# Fitting a helical minibinder to serine acetyltransferase

This site on a Lactobacillales serine acetyltransferase posed a mixed chemical problem. Aromatic side chains offered surface to bury, while neighboring loops presented backbone groups, polar side chains and a carboxylate, all costly to remove from water without a new partner.

Target sequence: MNNIYSDYYRMYGIDKLSLKHKMLPCTIAPQVRHFILIRKWQATNSKVKKKLLSFKMKHLKKESLVDILPQTKLGLGIYMFHTGIVVVNPNAVLGNNITLSPGVTIGKTVNKYTGFSEYPTIGNNVWIGSNAVIVGNVTIGDNVLIAANSFVTKDVPSDSIVLGNPAIIKSKKNATEGYINNPVKV

Starting binder, 68 residues: SLSGLSDAELQEEARQAMKGIRRHFRKQRANGVSKKDLIKKNRPHYKELEKRFKNNPAFRAFAKKLRQ

Folding the sequences together gives this model.
């Protein structure tokens, strides 16, 4: 699979552009088009191409509502089933096969003793529900289901369900099994 | 905030700061960020901590060891 289309695969279940999408790229969901641009930006060493792609992303952002800078450390196969404002701090680290629902914030906090900005690290096969907030020096493991409206400020082990504000963590082996559409094989 | 902290309170803040720096560096190093880059990214705050805790020998030793 071409890594540039890993996010497209999550949405459409095919690992290269369909004929329709080749001929009429505007028919690709705007959040998927945005991730294709991010991947192209990451794949090139050309400063000119990076500037052109950044311009395209700035224009597309009005439609896609993706607020994720292309230098962000992102694993393959990010899925957004609806458009909605999604904000990810560029110093966060996201693994593979993550699902981002509308209104999700993955943000920084400032440590009151050091003044340092601190950012989340998120593992693989994580499903993040609508309006969930994940902030600060938080490590989230693999196979974690984060329910809508969760406020996550503590580390979450692998194989967990997370809900509420303050967040409650419940153990569940392979918690996101059945929730991850068209997972990319890494 | 300014003044009013006892010596014991300043010692506790230094311990919390050192703990916070260690945890931050450990996690960021696990994500592939070099120690040099971590110091560079946080230089203004690190300088503030050095000034605030300049009379704390444990913090001064800690800061020296981080730069190595």
């Amino acid at each position: 699979m071409n890594n540039i289309y890993s996010d497209y695969y999550r949405m459409y279940g095919i690992d290269k552009l369909s004929l329709k999408h080749k001929m009429l790229p505007c028919t690709i969901a705007p959040q998927v088009r945005h991730f294709i641009l991010i991947r192209k930006w990451q794949a090139t060493n050309s400063k000119v191409k990076k500037k052109l792609l950044s311009f395209k992303m700035k224009h597309l952002k009005k439609e896609s509502l993706v607020d994720i800078l292309p230098q962000t450390k992102l694993g393959l196969g990010i899925y957004m089933f609806h458009t909605g404002i999604v904000v990810v701090n560029p110093n966060a680290v996201l693994g593979n096969n993550i699902t981002l629902s509308p209104g999700v914030t993955i943000g920084k906090t400032v440590n009151k003793y050091t003044g340092f900005s601190e950012y989340p690290t998120i593992g693989n096969n994580v499903w993040i529900g609508s309006n969930a907030v994940i902030v600060g020096n938080v490590t989230i493991g693999d196979n974690v289901l984060i329910a809508a409206n969760s406020f996550v400020t503590k580390d979450v082990p692998s194989d967990s369900i997370v809900l509420g504000n303050p967040a409650i963590i419940k153990s569940k082996k392979n918690a996101t099994e059945g929730y991850i559409n068209n997972p990319v094989k890494v | 905030s300014l003044s009013g902290l006892s010596d014991a309170e300043l010692q506790e803040e230094a311990r919390q700061a050192m703990k916070g720096i260690r945890r931050h560096f450990r996690k960021q190093r696990a994500n592939g960020v070099s120690k040099k880059d971590l110091i560079k990214k946080n230089r203004p705050h690190y300088k503030e901590l050095e000034k605030r805790f300049k009379n704390n020998p444990a913090f001064r030793a800690f800061a020296k060891k981080l730069r190595q």

All structures and outcomes described here were computed, and none was measured.

On the binder's first helix, E13, Q16 and A17 lay against target Y113, while I21 and H24 met target F116. Binder R23 and K27 reached target N137 and D155, and binder N31 sat by target K73, V93 and T121. From the second helix, N42, H45 and L49 covered the target stretch from T114 to F116. Each variant was made from the best design so far, called the baseline, and every swap names a binder position.

## 1. I21R+N31Y

I21R+N31Y was evaluated for its effect on binding, and the prediction was strongly unfavorable. On the first helix, I21 had rested against target T114 and F116, while N31 had hydrogen-bonded to target K73 and T121. The variant could not be placed reliably on the target. A charge in a nonpolar contact or a bulky ring in a polar one could have been responsible.

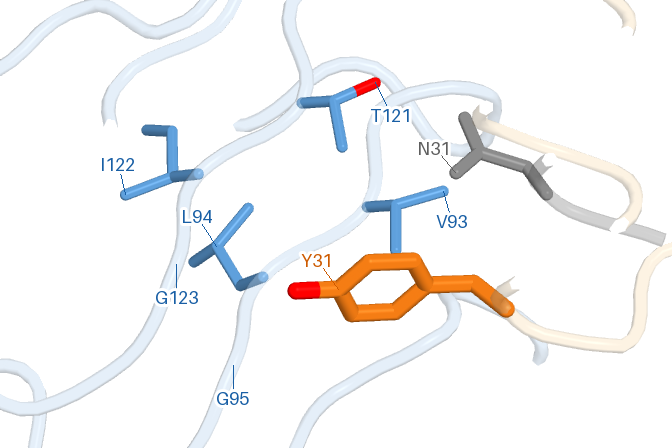
N31Y is shown near target V93 and T121, with the old side chain gray, the new one orange and target residues blue. Dashes in these pictures mark polar contacts in a single prediction; only those that persist from model to model count as bonds in the text.

## 2. G20K+K27Y

The G20K+K27Y variant was predicted to associate far less readily than the baseline. G20 had only grazed target N111, T114 and E118, whereas K27 had hydrogen-bonded to target N137 and T139 and paired with D155. No dependable binding arrangement emerged. Lysine may have crowded the space over the glycine, and tyrosine could not supply the charge at 27, but neither swap was isolated.

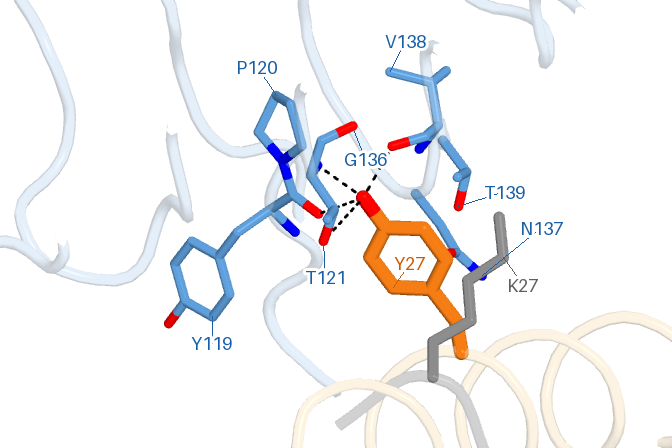
K27Y is shown among target Y119, T121, N137 and T139.

## 3. H45N

The predicted effect of H45N on binding, judged against the baseline, was a large reduction. From the second helix, H45 had lain across target G115 and F116 and hydrogen-bonded to the G115 backbone. With asparagine, the binder's placement became uncertain. The smaller side chain plausibly fell short of this surface.

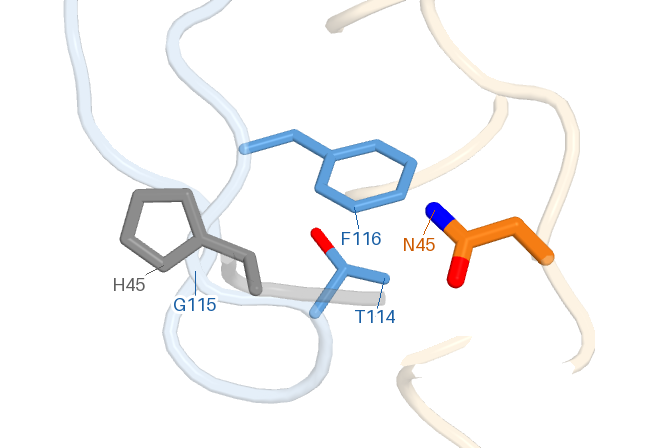
H45N is shown by target T114, G115 and F116, with the variant laid onto the earlier design's pose.

## 4. K27Q

K27Q was assessed for binding, and the computed verdict was favorable. The swap gave up lysine's salt bridge to target D155 and its hydrogen bond to T139. Glutamine instead hydrogen-bonded to the target's Y119 backbone, T121 and N137, and nestled against the latter two. An amide can both donate and accept hydrogen bonds, which probably suited these polar loops better than lysine's donor-only tip. K27Q entered the baseline.

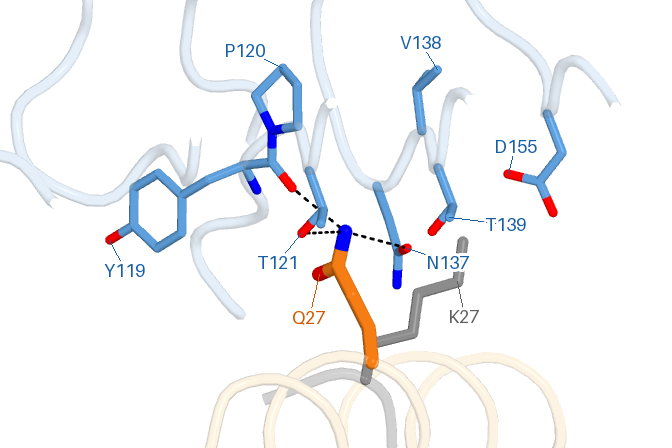
K27Q is shown with target Y119, T121, N137 and D155.

## 5. H45Q+E48A

With H45Q+E48A, the binder was expected to associate more readily than the baseline. Q45 stayed against target G115 and F116 without histidine's backbone hydrogen bond, so that bond appeared dispensable. Position 48, also on the second helix, made no lasting target contact before or after. Glutamine may have fitted better, or alanine may have steadied the helix, but the contacts did not settle it. Both swaps were carried forward.

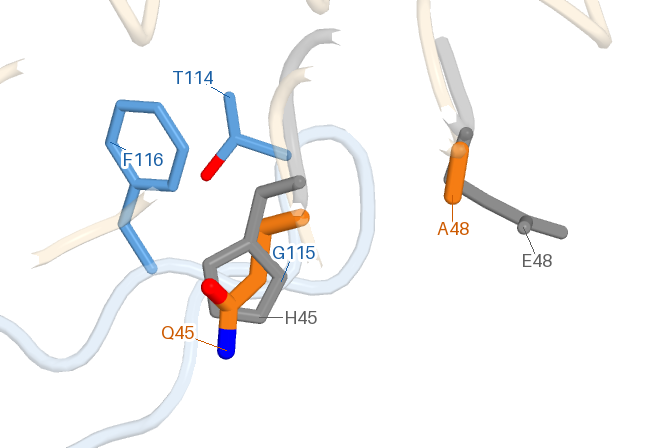
H45Q+E48A is shown with target T114, G115 and F116.

## 6. Q16M+R23K

The modelled effect of Q16M+R23K on binding was neutral. M16 leaned on target Y113 as glutamine had. K23 lost a hydrogen bond to the target's N137 side chain but kept the one to its backbone, along with the salt bridge to D155. Lysine seemed to cover arginine's main role, and the baseline stayed unchanged.

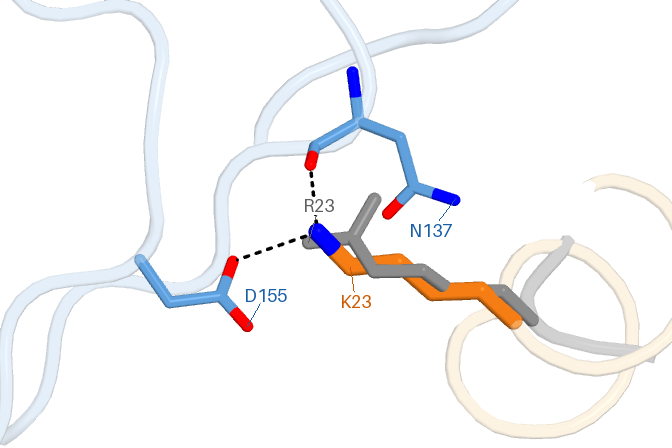
R23K is shown beside target N137 and D155.

## 7. Q16M

Q16M was evaluated alone, and the binding prediction was neutral. Methionine kept the contact with target Y113. Farther along the first helix, Q27 gained a hydrogen bond to the target's V138 backbone, while binder N31 lost its backbone hydrogen bond with target K73. A less polar neighbor for the tyrosine ring apparently offered little by itself, and the swap was not kept.

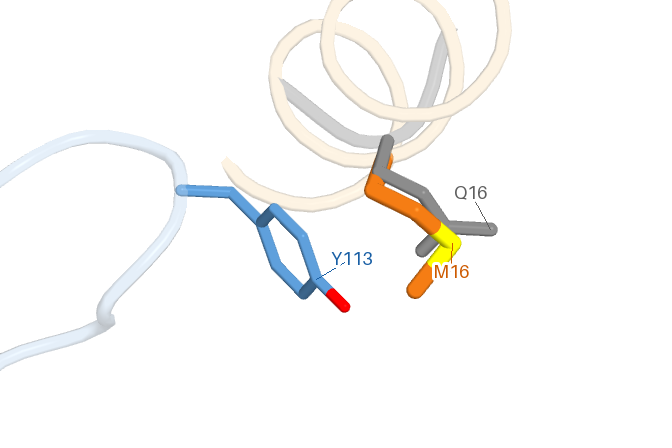
Q16M is shown next to target Y113.

## 8. E12R+K41E

The E12R+K41E variant was predicted to associate about as readily as the baseline. Neither residue at 12 engaged the target consistently, and K41E removed only a glancing contact with target N91 and Y119. Binder Q27 picked up a hydrogen bond to the target's V138 backbone. Both charge reversals lay at the margin of the interface, which may explain the indifference. Neither was retained.

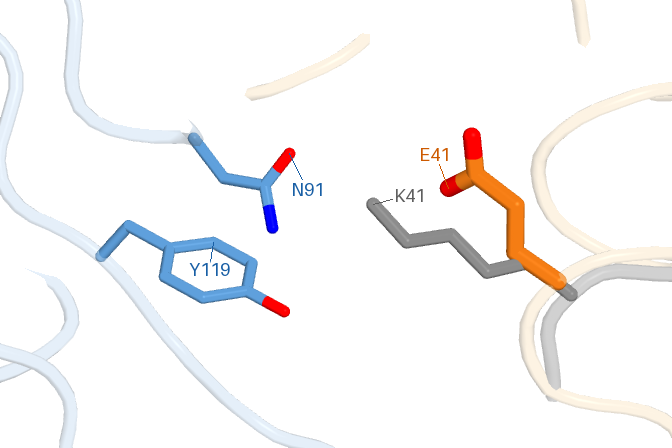
K41E is shown near target N91 and Y119.

## 9. Q27G

Judged against the baseline, Q27G caused a large reduction in predicted binding. Glycine left position 27 without stable target contact, erasing the hydrogen bonds to target Y119, T121 and N137. New packing between binder H24 and target E118 did not compensate. The missing amide was the likely cause, although glycine may also have loosened the helix.

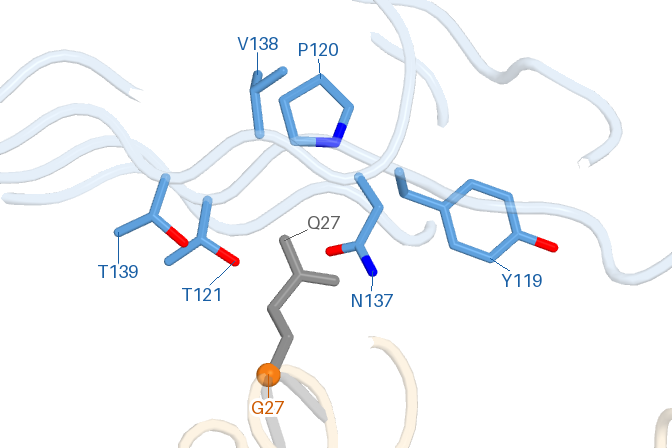
Q27G is shown among target Y119, T121 and N137.

## 10. Q16M+H24Y

Q16M+H24Y was examined for its effect on binding, and the computed call was neutral. M16 remained on target Y113, and Y24 lay against target F116 just as histidine had. Position 24 seemed able to hold either ring, with no evident benefit from the larger one. The baseline stood.

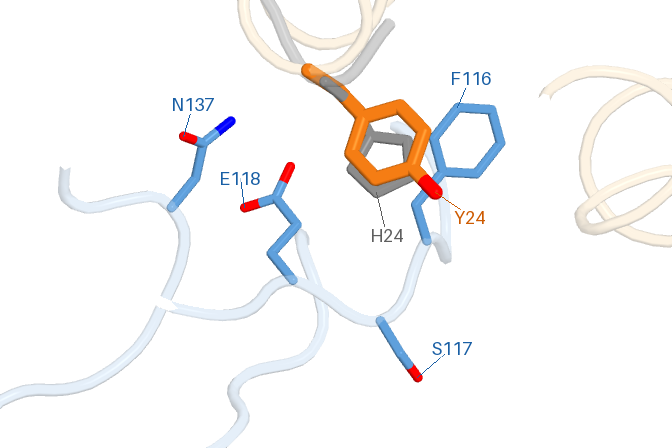
H24Y is shown with target F116, S117, E118 and N137.

## 11. R23Y

The R23Y variant was modelled as associating far less readily than the baseline. Arginine had hydrogen-bonded to target N137 and formed a salt bridge with D155, whereas tyrosine merely brushed N137. Binder Q27 gained hydrogen bonds to the target's V138 backbone and T139 without rescuing the design. Given the earlier tolerance of lysine, this suggested a need for a flexible, positive side chain at 23.

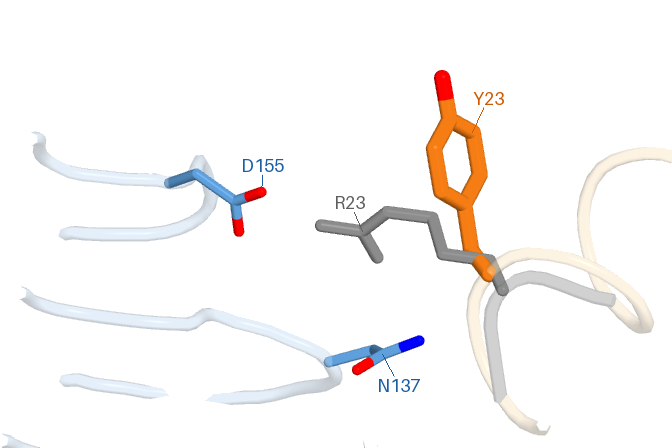
R23Y is shown beside target N137 and D155.

## 12. Q16M+N56S

The effect of Q16M+N56S on predicted binding was a reduction. Position 16 still met target Y113, and position 56, in a binder loop, had no persistent target contact with either side chain. Because Q16M alone had been neutral, suspicion fell on N56S or the combination. The contacts did not explain the loss.

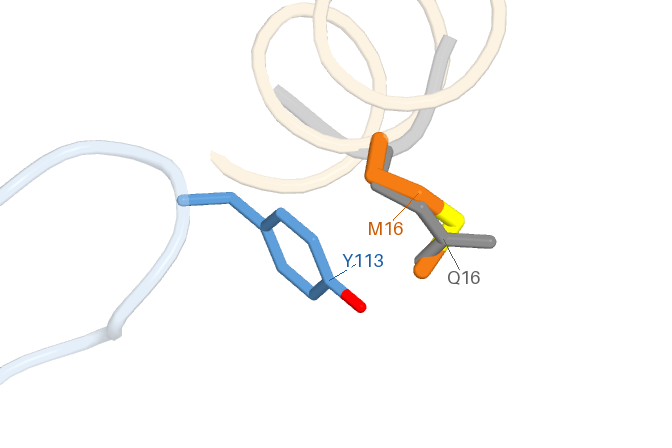
Q16M is shown against target Y113.

## 13. Q27K+Q45R

Q27K+Q45R was evaluated for binding, and the prediction was strongly unfavorable. K27 recovered its original bonds to the target's N137 backbone, T139 and D155, at the expense of glutamine's network with Y119, T121 and N137. R45 stayed on target G115 and F116 and added a hydrogen bond to the G115 backbone. Undoing K27Q probably contributed to the loss, while arginine's share remained unknown. An added salt bridge was no guarantee of a better design.

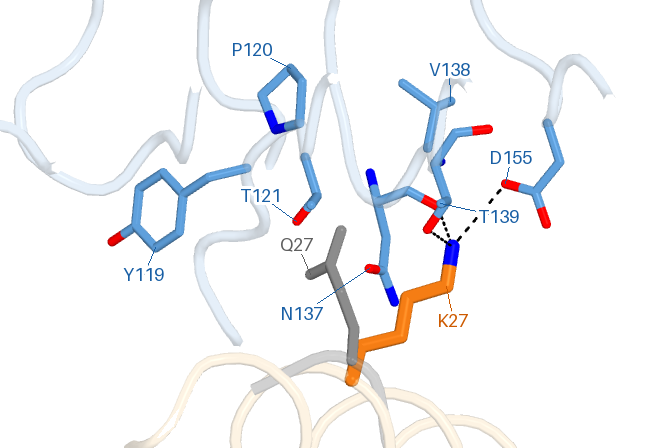
Q27K is shown with target Y119, T121, N137, T139 and D155.

## 14. E12R+Q16M+N42V

The E12R+Q16M+N42V variant was predicted to associate more readily than the baseline. R12 came into light contact with target Y113, M16 lay against the same ring, and V42 took asparagine's place on target F116. Binder Q27 lost its packing against target T121 but kept the hydrogen bond.

More nonpolar cover for the aromatic residues was a plausible explanation. N42V was the only previously untried swap, but it was never made alone, so the gain could be credited only to the set. All three joined the baseline.

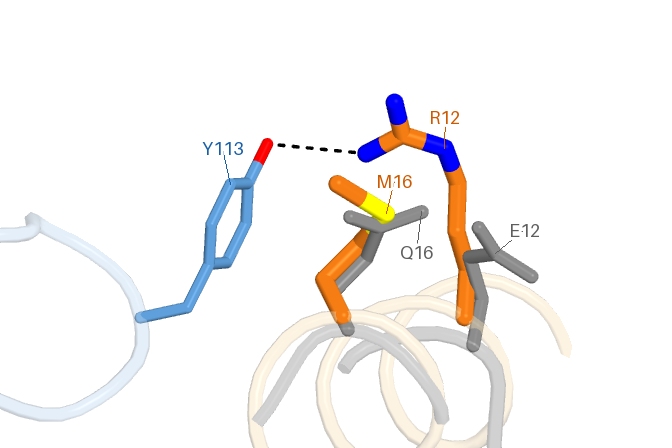
E12R+Q16M is shown around target Y113.

## 15. R23Q+Q27R+L49G

The computed effect of R23Q+Q27R+L49G on binding was a large reduction. The swaps removed the charge that had paired with target D155, replaced the amide bonded to target Y119, T121 and N137, and stripped away the leucine covering target T114. No convincing complex was obtained. Any of these changes could have contributed.

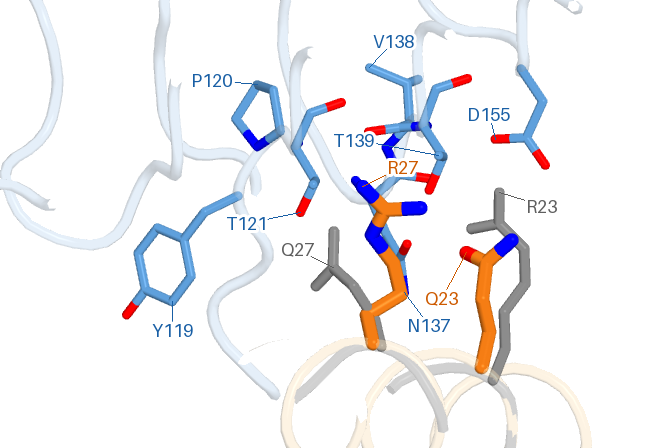
R23Q+Q27R is shown near target Y119, T121, N137 and D155, with the variant laid onto the earlier design's pose.

## 16. R23K

R23K was assessed on its own, and the call on predicted binding was neutral. Lysine reproduced arginine's packing against target N137, the hydrogen bond to that residue's backbone and the salt bridge with D155. This supported the inference that charge and reach mattered more than the guanidinium group itself. The baseline kept arginine.

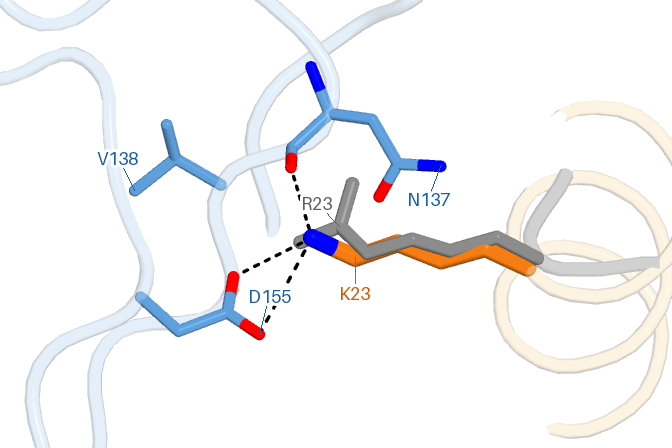
R23K is shown with target N137, V138 and D155.

## 17. Q45N

With Q45N, the binder was expected to associate far less readily than the baseline. Glutamine had rested on target G115 and F116, and shortening it by one methylene left no trustworthy pose. Asparagine had now fared badly in place of both histidine and glutamine. Insufficient reach fitted both results, as did asparagine's weaker tendency to form a helix.

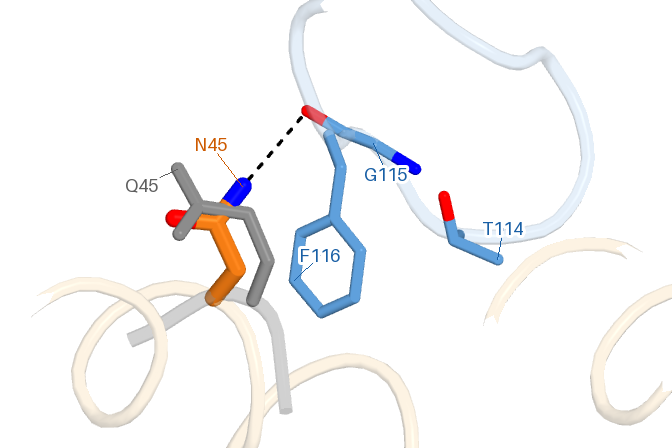
Q45N is shown by target T114, G115 and F116.

## 18. Q27L

Relative to the baseline, Q27L brought a large reduction in modelled binding. Leucine offered similar bulk but no side-chain hydrogen bonds for target Y119, T121 or N137, and the binder could not be positioned with confidence. Together with the glycine result, this suggested that the loops needed a polar partner and that filling the space was insufficient.

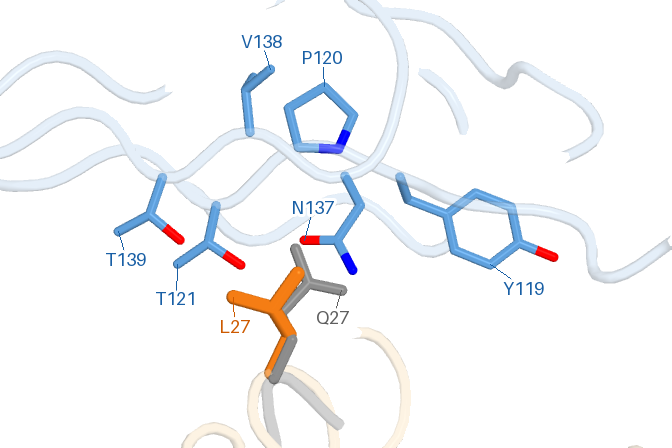
Q27L is shown among target Y119, T121 and N137, with the variant laid onto the earlier design's pose.

## The resulting design and the target's preferences

The best design was variant 14, which carried E12R+Q16M+K27Q+N42V+H45Q+E48A relative to the start. Its predicted binding was far better than the starting binder's, and its interface was modelled with confidence.

Final sequence: SLSGLSDAELQREARMAMKGIRRHFRQQRANGVSKKDLIKKVRPQYKALEKRFKNNPAFRAFAKKLRQ

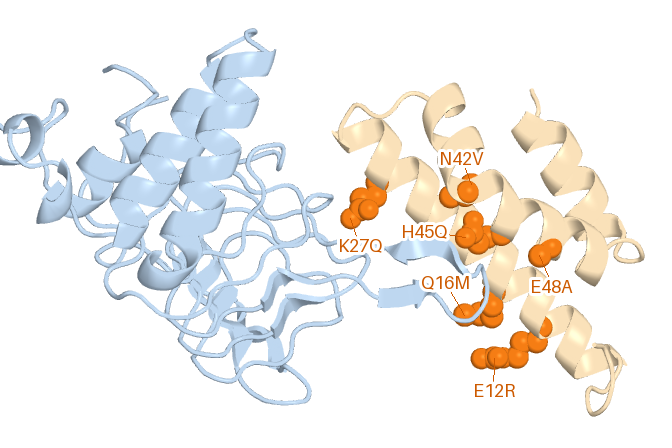
The whole final complex is shown with the target pale blue, the binder pale orange and the side chains that differ from the start as orange spheres.

At the target's polar loops, the predictions favored glutamine at binder position 27, hydrogen-bonded to target Y119, T121 and N137. They also favored arginine or lysine at binder position 23, facing the target's N137 backbone and D155. Binder N31 extended this polar edge, although it was never changed alone.

At the aromatic patch, the favored design placed binder Q45 over target G115 and F116, where histidine had also been workable. It surrounded F116 with binder I21, V42 and a ring at 24, either histidine or, in an earlier baseline, tyrosine. Binder E13, M16 and A17 covered target Y113, and binder L49 covered target T114. Support for the nonpolar residues at 21, 42 and 49 came only from combined swaps, and methionine at 16 brought no gain alone.

The predictions argued most clearly against glycine or leucine at binder position 27, tyrosine at 23 and asparagine at 45. Overall, they favored an amide and a positive charge directed at the polar loops, with side chains long enough to pack closely around the target's F116.